Biochemist: The target is a DinB-like domain-containing protein from Bacteroidota.

Target sequence: MSLVGAAKNEILVVVNQALLDFNHINSESWNEKPNPNQWSRKELLGHLIDSASNNLRRLIVGQYEQGTKIVYHQDEWVSYQNYQEMDIDDLKMLWKLMNEQIARVIGRIPQSKLDNTCDTGKAGVEIHNLVYFIEDYIVHLNYHLKQINDPNFNTHK

Starting minibinder: SLSEATLEAISDVAFRMLLLARQSDDPELKRRAEEYKRIGASGTEEEQIAALRRFLEAFERAAGDDPEMRRYGREMRELLSQ

Structural biologist: Every structure and effect on binding here is a prediction, presumably a reasonable guess, but not a measurement.

Biochemist: What do Ile10 to Val and Phe15 to Met do in the binder's first helix?

Structural biologist: Computed binding goes down sharply. Phe15 lies against the target's Leu3, Ala6, Ala7, Glu10, Ile134 and Ile138, while methionine keeps only the first three. Val10 sits more snugly against target Met1, so losing the broad ring is the likelier cause.

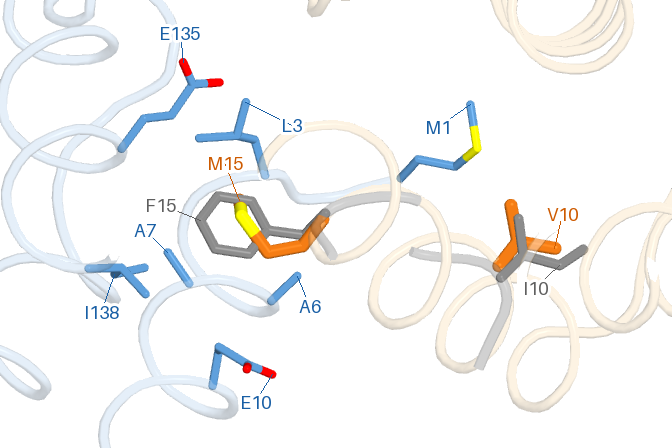
Phe15 to Met and Ile10 to Val near target Met1, Leu3 and Ile138, with old side chains gray, new ones orange and target residues blue. Only one of the repeated predictions is pictured each time, with dashes for its possible hydrogen bonds; a bond that most other predictions lack is treated as absent in the text.

Biochemist: And Asp12 to Lys, in the same helix?

Structural biologist: The modelled interaction gets much weaker. Asp12 hydrogen-bonds to target Asn9, whereas the lysine variant cannot be placed reliably. A long, positive side chain may fit poorly here.

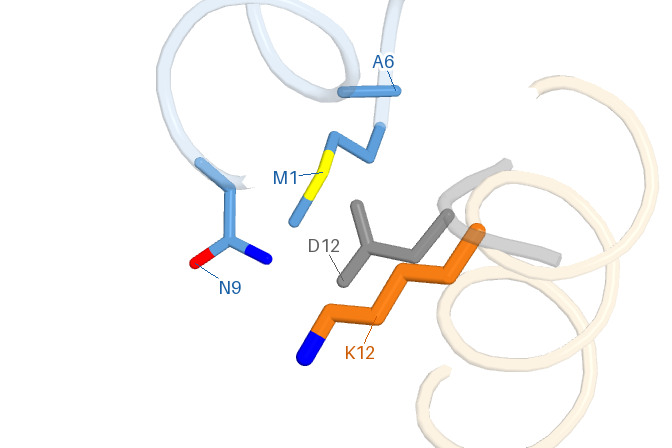
Asp12 to Lys near target Met1, Ala6 and Asn9.

Biochemist: What about Leu52 to Val and Phe59 to Leu, in helix three?

Structural biologist: This variant is predicted to bind more tightly and becomes the parent sequence. Neither original residue steadily touches the target. Val52 now grazes target Met1, and binder Ile10 settles against it too. Smaller side chains may let the helices adjust, though the contacts explain little.

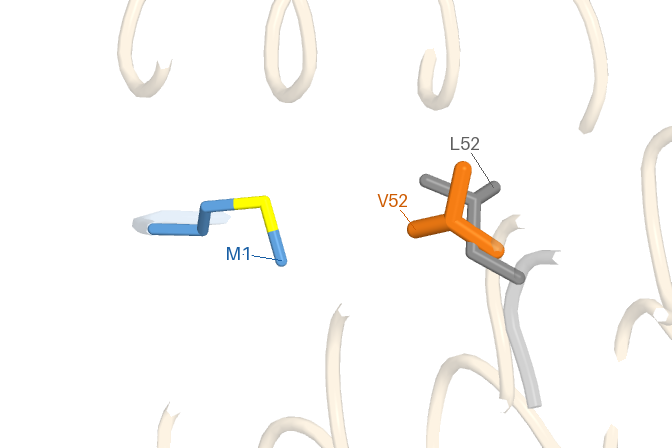
Leu52 to Val beside target Met1.

Biochemist: Next, Lys37 to Leu in helix two, with Ile49 to Thr in helix three?

Structural biologist: Expect a much weaker binder, with no dependable placement. In the parent sequence, Ile49 only brushes target Met1, but Lys37 rests on target Leu3 and forms a salt bridge with Glu135. Leucine cannot supply that charge, which may be the larger loss.

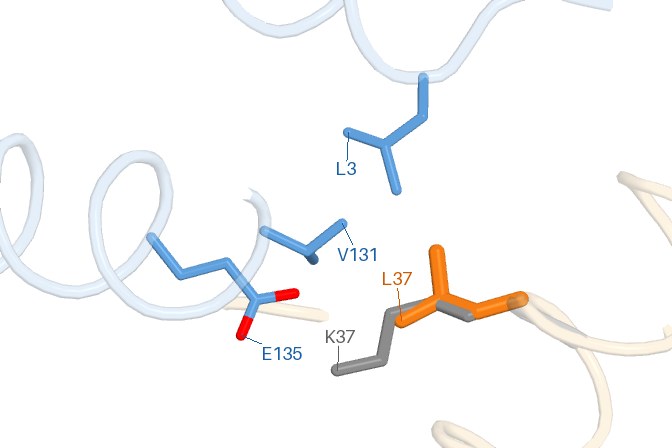
Lys37 to Leu, overlaid on the parent pose, near target Leu3, Val131 and Glu135.

Biochemist: How do Glu8 to Lys and Gln23 to Met fare in helix one?

Structural biologist: Computed binding is about level, so the parent sequence stays. Either residue at position 8 just skims target Asn9, and methionine covers target Val139 as glutamine does. Both positions seem to allow some latitude.

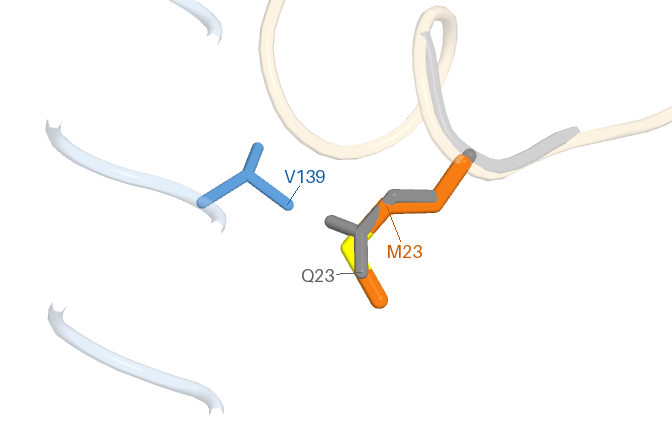
Gln23 to Met beside target Val139.

Biochemist: Suppose Leu19 goes to Met in helix one, and Val52 back to Leu?

Structural biologist: The prediction is far weaker binding. Leu19 meets the target's Glu135, Ile138 and Val139, and methionine misses Val139. Binder Phe15 also loses target Ile134, and contacts around target Met1 rearrange. Branched leucine may fit better, but the reversal at 52 could contribute.

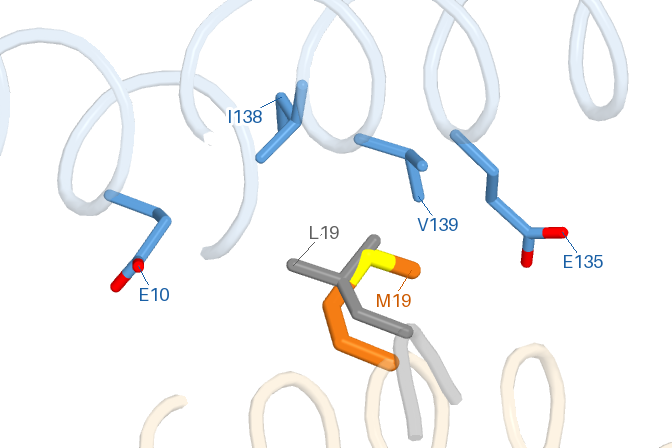
Leu19 to Met near target Glu135, Ile138 and Val139.

Biochemist: What happens with Arg22 to His, also in helix one?

Structural biologist: The modelled interaction gets stronger, and this mutation is carried forward. Arginine makes salt bridges to the target's Glu135 and Asp136 and a hydrogen bond to Tyr132. Histidine hydrogen-bonds to both acids, still lies against Tyr132 and adds Val139. Its compact ring apparently suits this partly acidic, partly greasy patch.

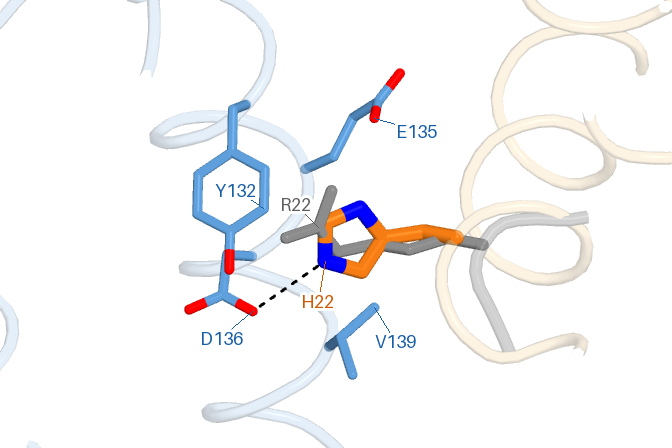
Arg22 to His among target Tyr132, Glu135, Asp136 and Val139.

Biochemist: And Ser11 to Asn in helix one, with Lys37 to Tyr?

Structural biologist: Computed binding drops steeply, and no clear pose emerges. Ser11 touches target Met1 and hydrogen-bonds to the backbone of Ser2, while Lys37 lies along target Leu3 and Val131 and pairs with Glu135. Crowding at 11 or lost charge at 37 could be responsible.

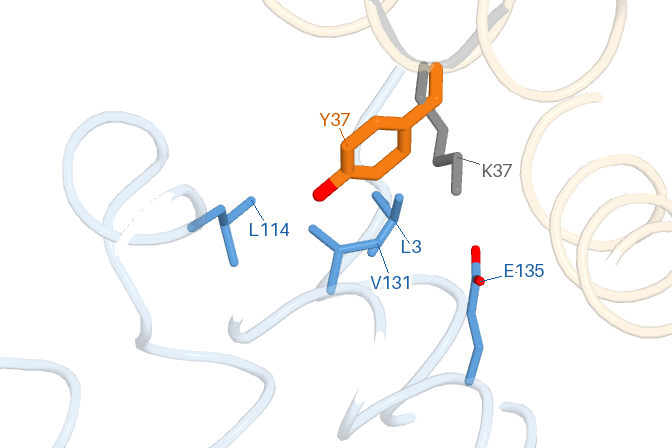
Lys37 to Tyr, overlaid on the parent pose, near target Leu3, Val131 and Glu135.

Biochemist: What of Phe15 to Arg and Leu19 to Asp, plus Glu68 to Asp in helix four?

Structural biologist: This is expected to be a far weaker binder. It adopts a different pose, with neither 15 nor 19 in steady contact, and position 68 moves from the fringe of target Lys146 to the target's tail. Charges probably make poor partners for the hydrophobic surface around target Ile138.

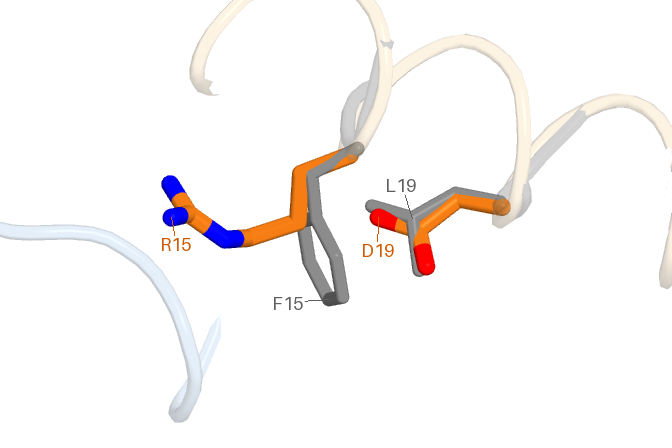
Phe15 to Arg and Leu19 to Asp, with the old binder overlaid on the new pose and no target residue near enough to draw.

Biochemist: How about Leu18 to Met in helix one, Lys37 to Phe and Glu68 to Val?

Structural biologist: Predicted binding falls a long way, despite new contacts. Met18 presses closer to target Leu3 and Glu135, Phe37 reaches target Leu114, and binder Arg38 pairs with target Asp115. Val68 loses only a marginal contact. The gains may not repay the missing salt bridge from 37 to Glu135.

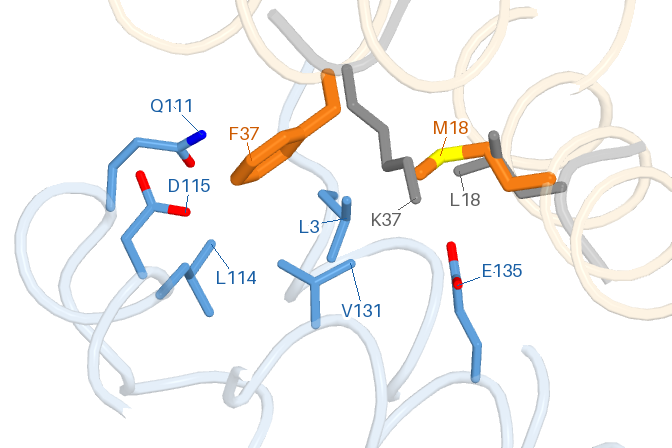
Lys37 to Phe and Leu18 to Met near target Leu3, Leu114 and Glu135.

Biochemist: And Gln23 to Glu together with Lys37 to Tyr?

Structural biologist: The modelled interaction weakens greatly. The binder shifts, Tyr37 lands on target Glu10, and both Glu23 and binder His22 lose target Val139. Besides the lost salt bridge, a new negative charge near the target's acids may be unwelcome.

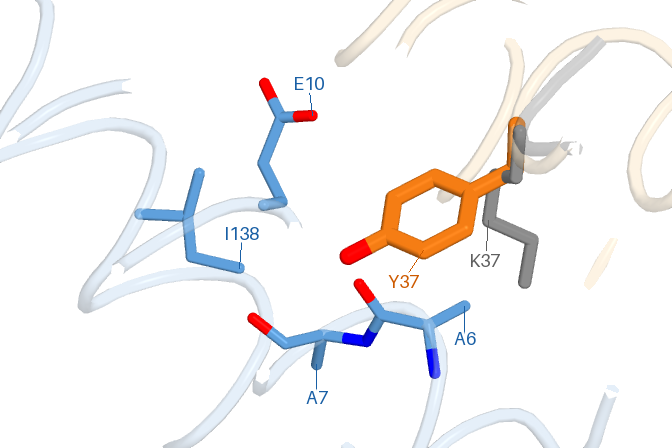
Lys37 to Tyr, with the old binder overlaid on the new pose, near target Ala6, Ala7, Glu10 and Ile138.

Biochemist: What comes of Asp12 to Ala, with Tyr72 to Asn and Ser81 to Ala in helix four?

Structural biologist: Computed binding goes up, giving a new parent sequence. Asp12 by now only skims target Ala6 and Asn9, and alanine grazes Met1 instead. Binder Glu8 gains contact with Met1, and binder Ser11 moves its hydrogen bond to that residue's backbone. A small side chain at 12 may ease the approach, but 72 and 81, though lacking steady target contacts, could share the credit.

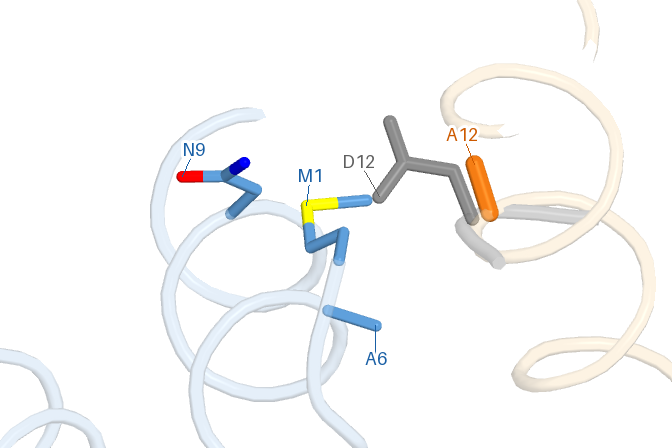
Asp12 to Ala near target Met1, Ala6 and Asn9.

Biochemist: Then Glu8 to Asp and Arg16 to Leu, both in helix one?

Structural biologist: The variant is predicted to bind much more weakly, and its position is uncertain. Glu8 rests on target Met1, and Arg16 forms a salt bridge with target Glu10. Since position 8 tolerates lysine in an earlier variant, I suspect the lost bridge more.

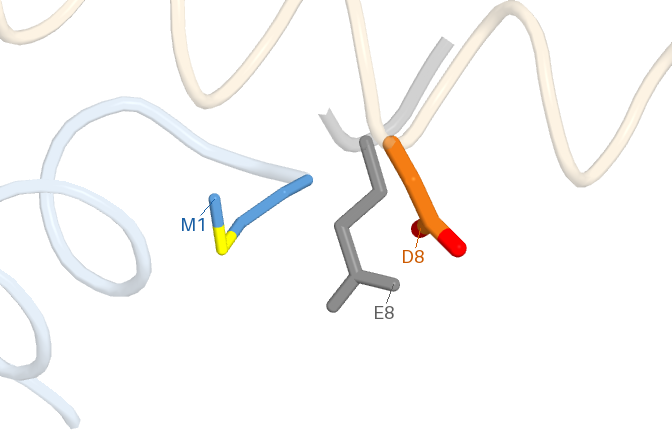
Glu8 to Asp, overlaid on the parent pose, beside target Met1.

Biochemist: What about Leu18 to Ala, Leu19 to His and Lys37 to His?

Structural biologist: Computed binding goes far down, with no trustworthy pose. All three original residues border target Glu135, Leu18 only lightly. The variant probably gives up both hydrophobic coverage and a salt bridge, since histidine is shorter than lysine and mostly uncharged.

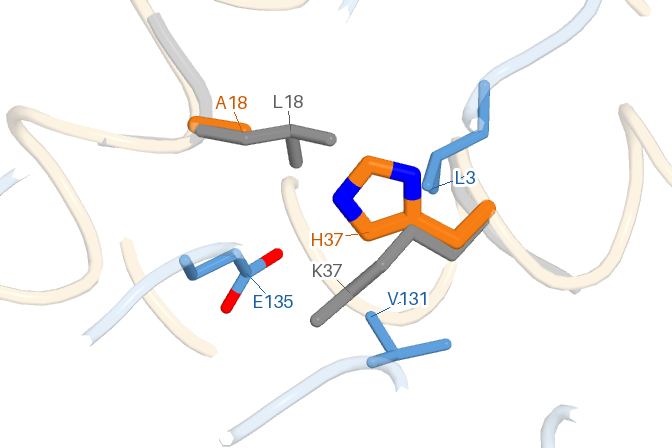
Lys37 to His and Leu18 to Ala, overlaid on the parent pose, near target Leu3, Val131 and Glu135.

Biochemist: And Ser11 to Phe, Phe15 to Asn and Lys37 to Ile?

Structural biologist: A much weaker interaction is predicted, without a settled placement. Ser11's hydrogen bond to target Met1, Phe15's hydrophobic face and Lys37's charge all go at once, so the causes cannot be separated.

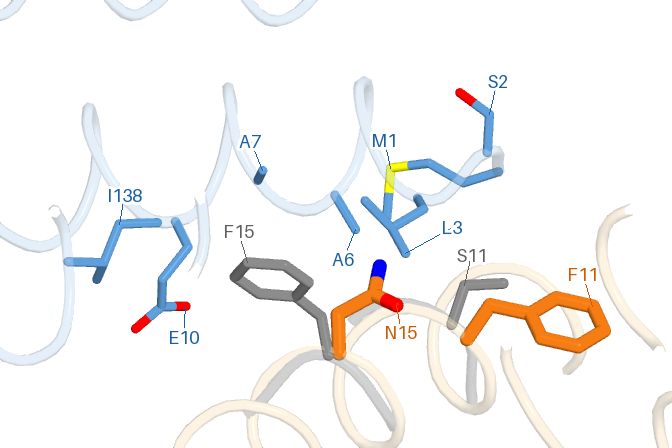
Phe15 to Asn and Ser11 to Phe, overlaid on the parent pose, near target Met1, Leu3 and Ile138.

Biochemist: How do Ser11 to Ile, Gln23 to Leu and Lys37 to Leu compare?

Structural biologist: They make a far weaker binder in the prediction, again without reliable docking. Leucine might still cover target Val139, but these hydrocarbon side chains cannot replace the polar links from 11 to the target's backbone and from 37 to Glu135.

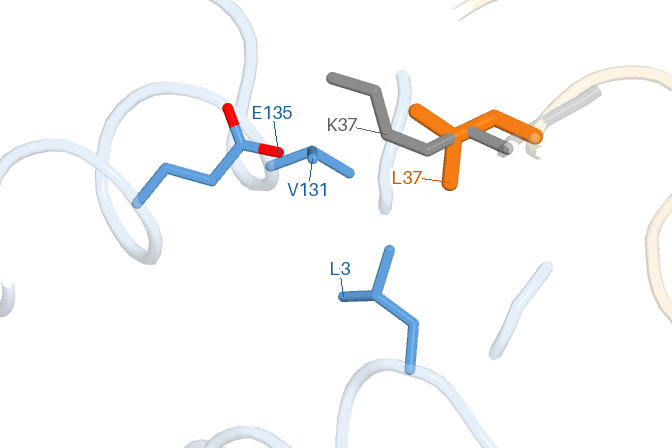
Lys37 to Leu, overlaid on the parent pose, beside target Leu3, Val131 and Glu135.

Biochemist: What about Glu8 to Gln, Phe15 to Met and His22 to Tyr?

Structural biologist: Modelled binding falls heavily, and the pose is unresolved. Glutamine is a mild change beside target Met1. More likely, methionine underfills Phe15's site, or bulky tyrosine disrupts the hydrogen bonds to target Glu135 and Asp136.

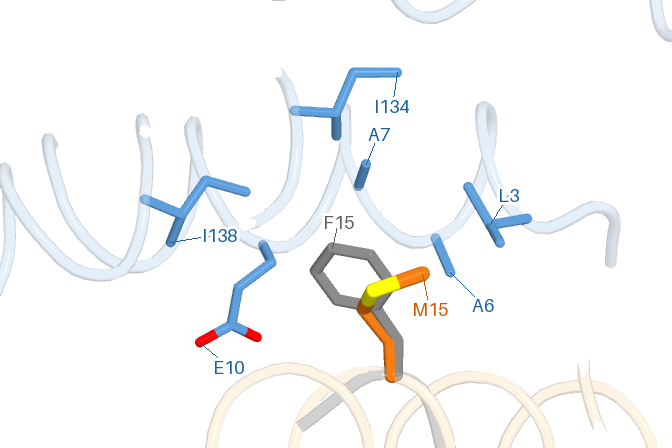
Phe15 to Met, overlaid on the parent pose, near target Leu3, Ile134 and Ile138.

Biochemist: And Lys37 to Arg alone?

Structural biologist: Computed binding is essentially unchanged, so lysine stays. Arginine keeps the salt bridge to target Glu135 but leaves Leu3 and Val131, while binder Leu18 closes onto Leu3. This suggests the charge matters most, although every uncharged replacement comes with other mutations.

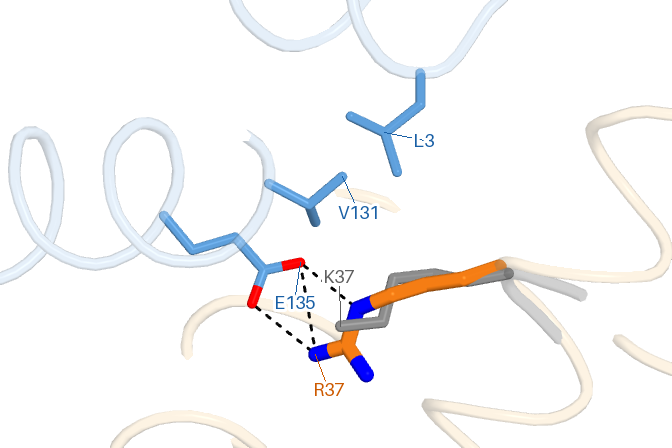
Lys37 to Arg near target Leu3, Val131 and Glu135.

Biochemist: Which design comes out best, and what does this target want?

Structural biologist: The best combines Asp12 to Ala, Arg22 to His, Leu52 to Val, Phe59 to Leu, Tyr72 to Asn and Ser81 to Ala. It has a confidently modelled interface and is predicted to bind far more tightly than the start.

Its sequence: SLSEATLEAISAVAFRMLLLAHQSDDPELKRRAEEYKRIGASGTEEEQIAAVRRFLEALERAAGDDPEMRRNGREMRELLAQ

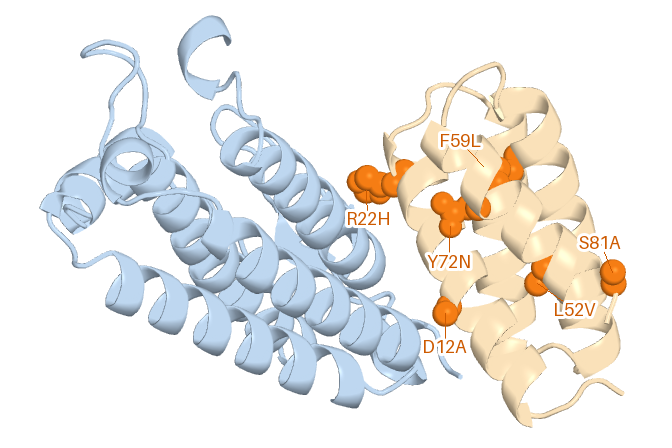
The final complex, with the target pale blue, the binder pale orange and changed side chains as orange spheres.

The predictions favor an interface carried by the binder's first helix, with Phe15 and Leu19 covering the hydrophobic surface from target Leu3 to Ile138 and Val139. Around them, they favor Arg16 facing target Glu10, His22 hydrogen-bonding to target Glu135 and Asp136, and lysine or arginine at 37 reaching Glu135 from helix two. Small residues at 11 and 12 seem to suit the target's N-terminus, and glutamine or methionine serves at 23. They argue against bulk at 11, lysine at 12, methionine or polar residues at 15 and 19, and trading the positive charges at 16 and 37 for hydrophobic contact.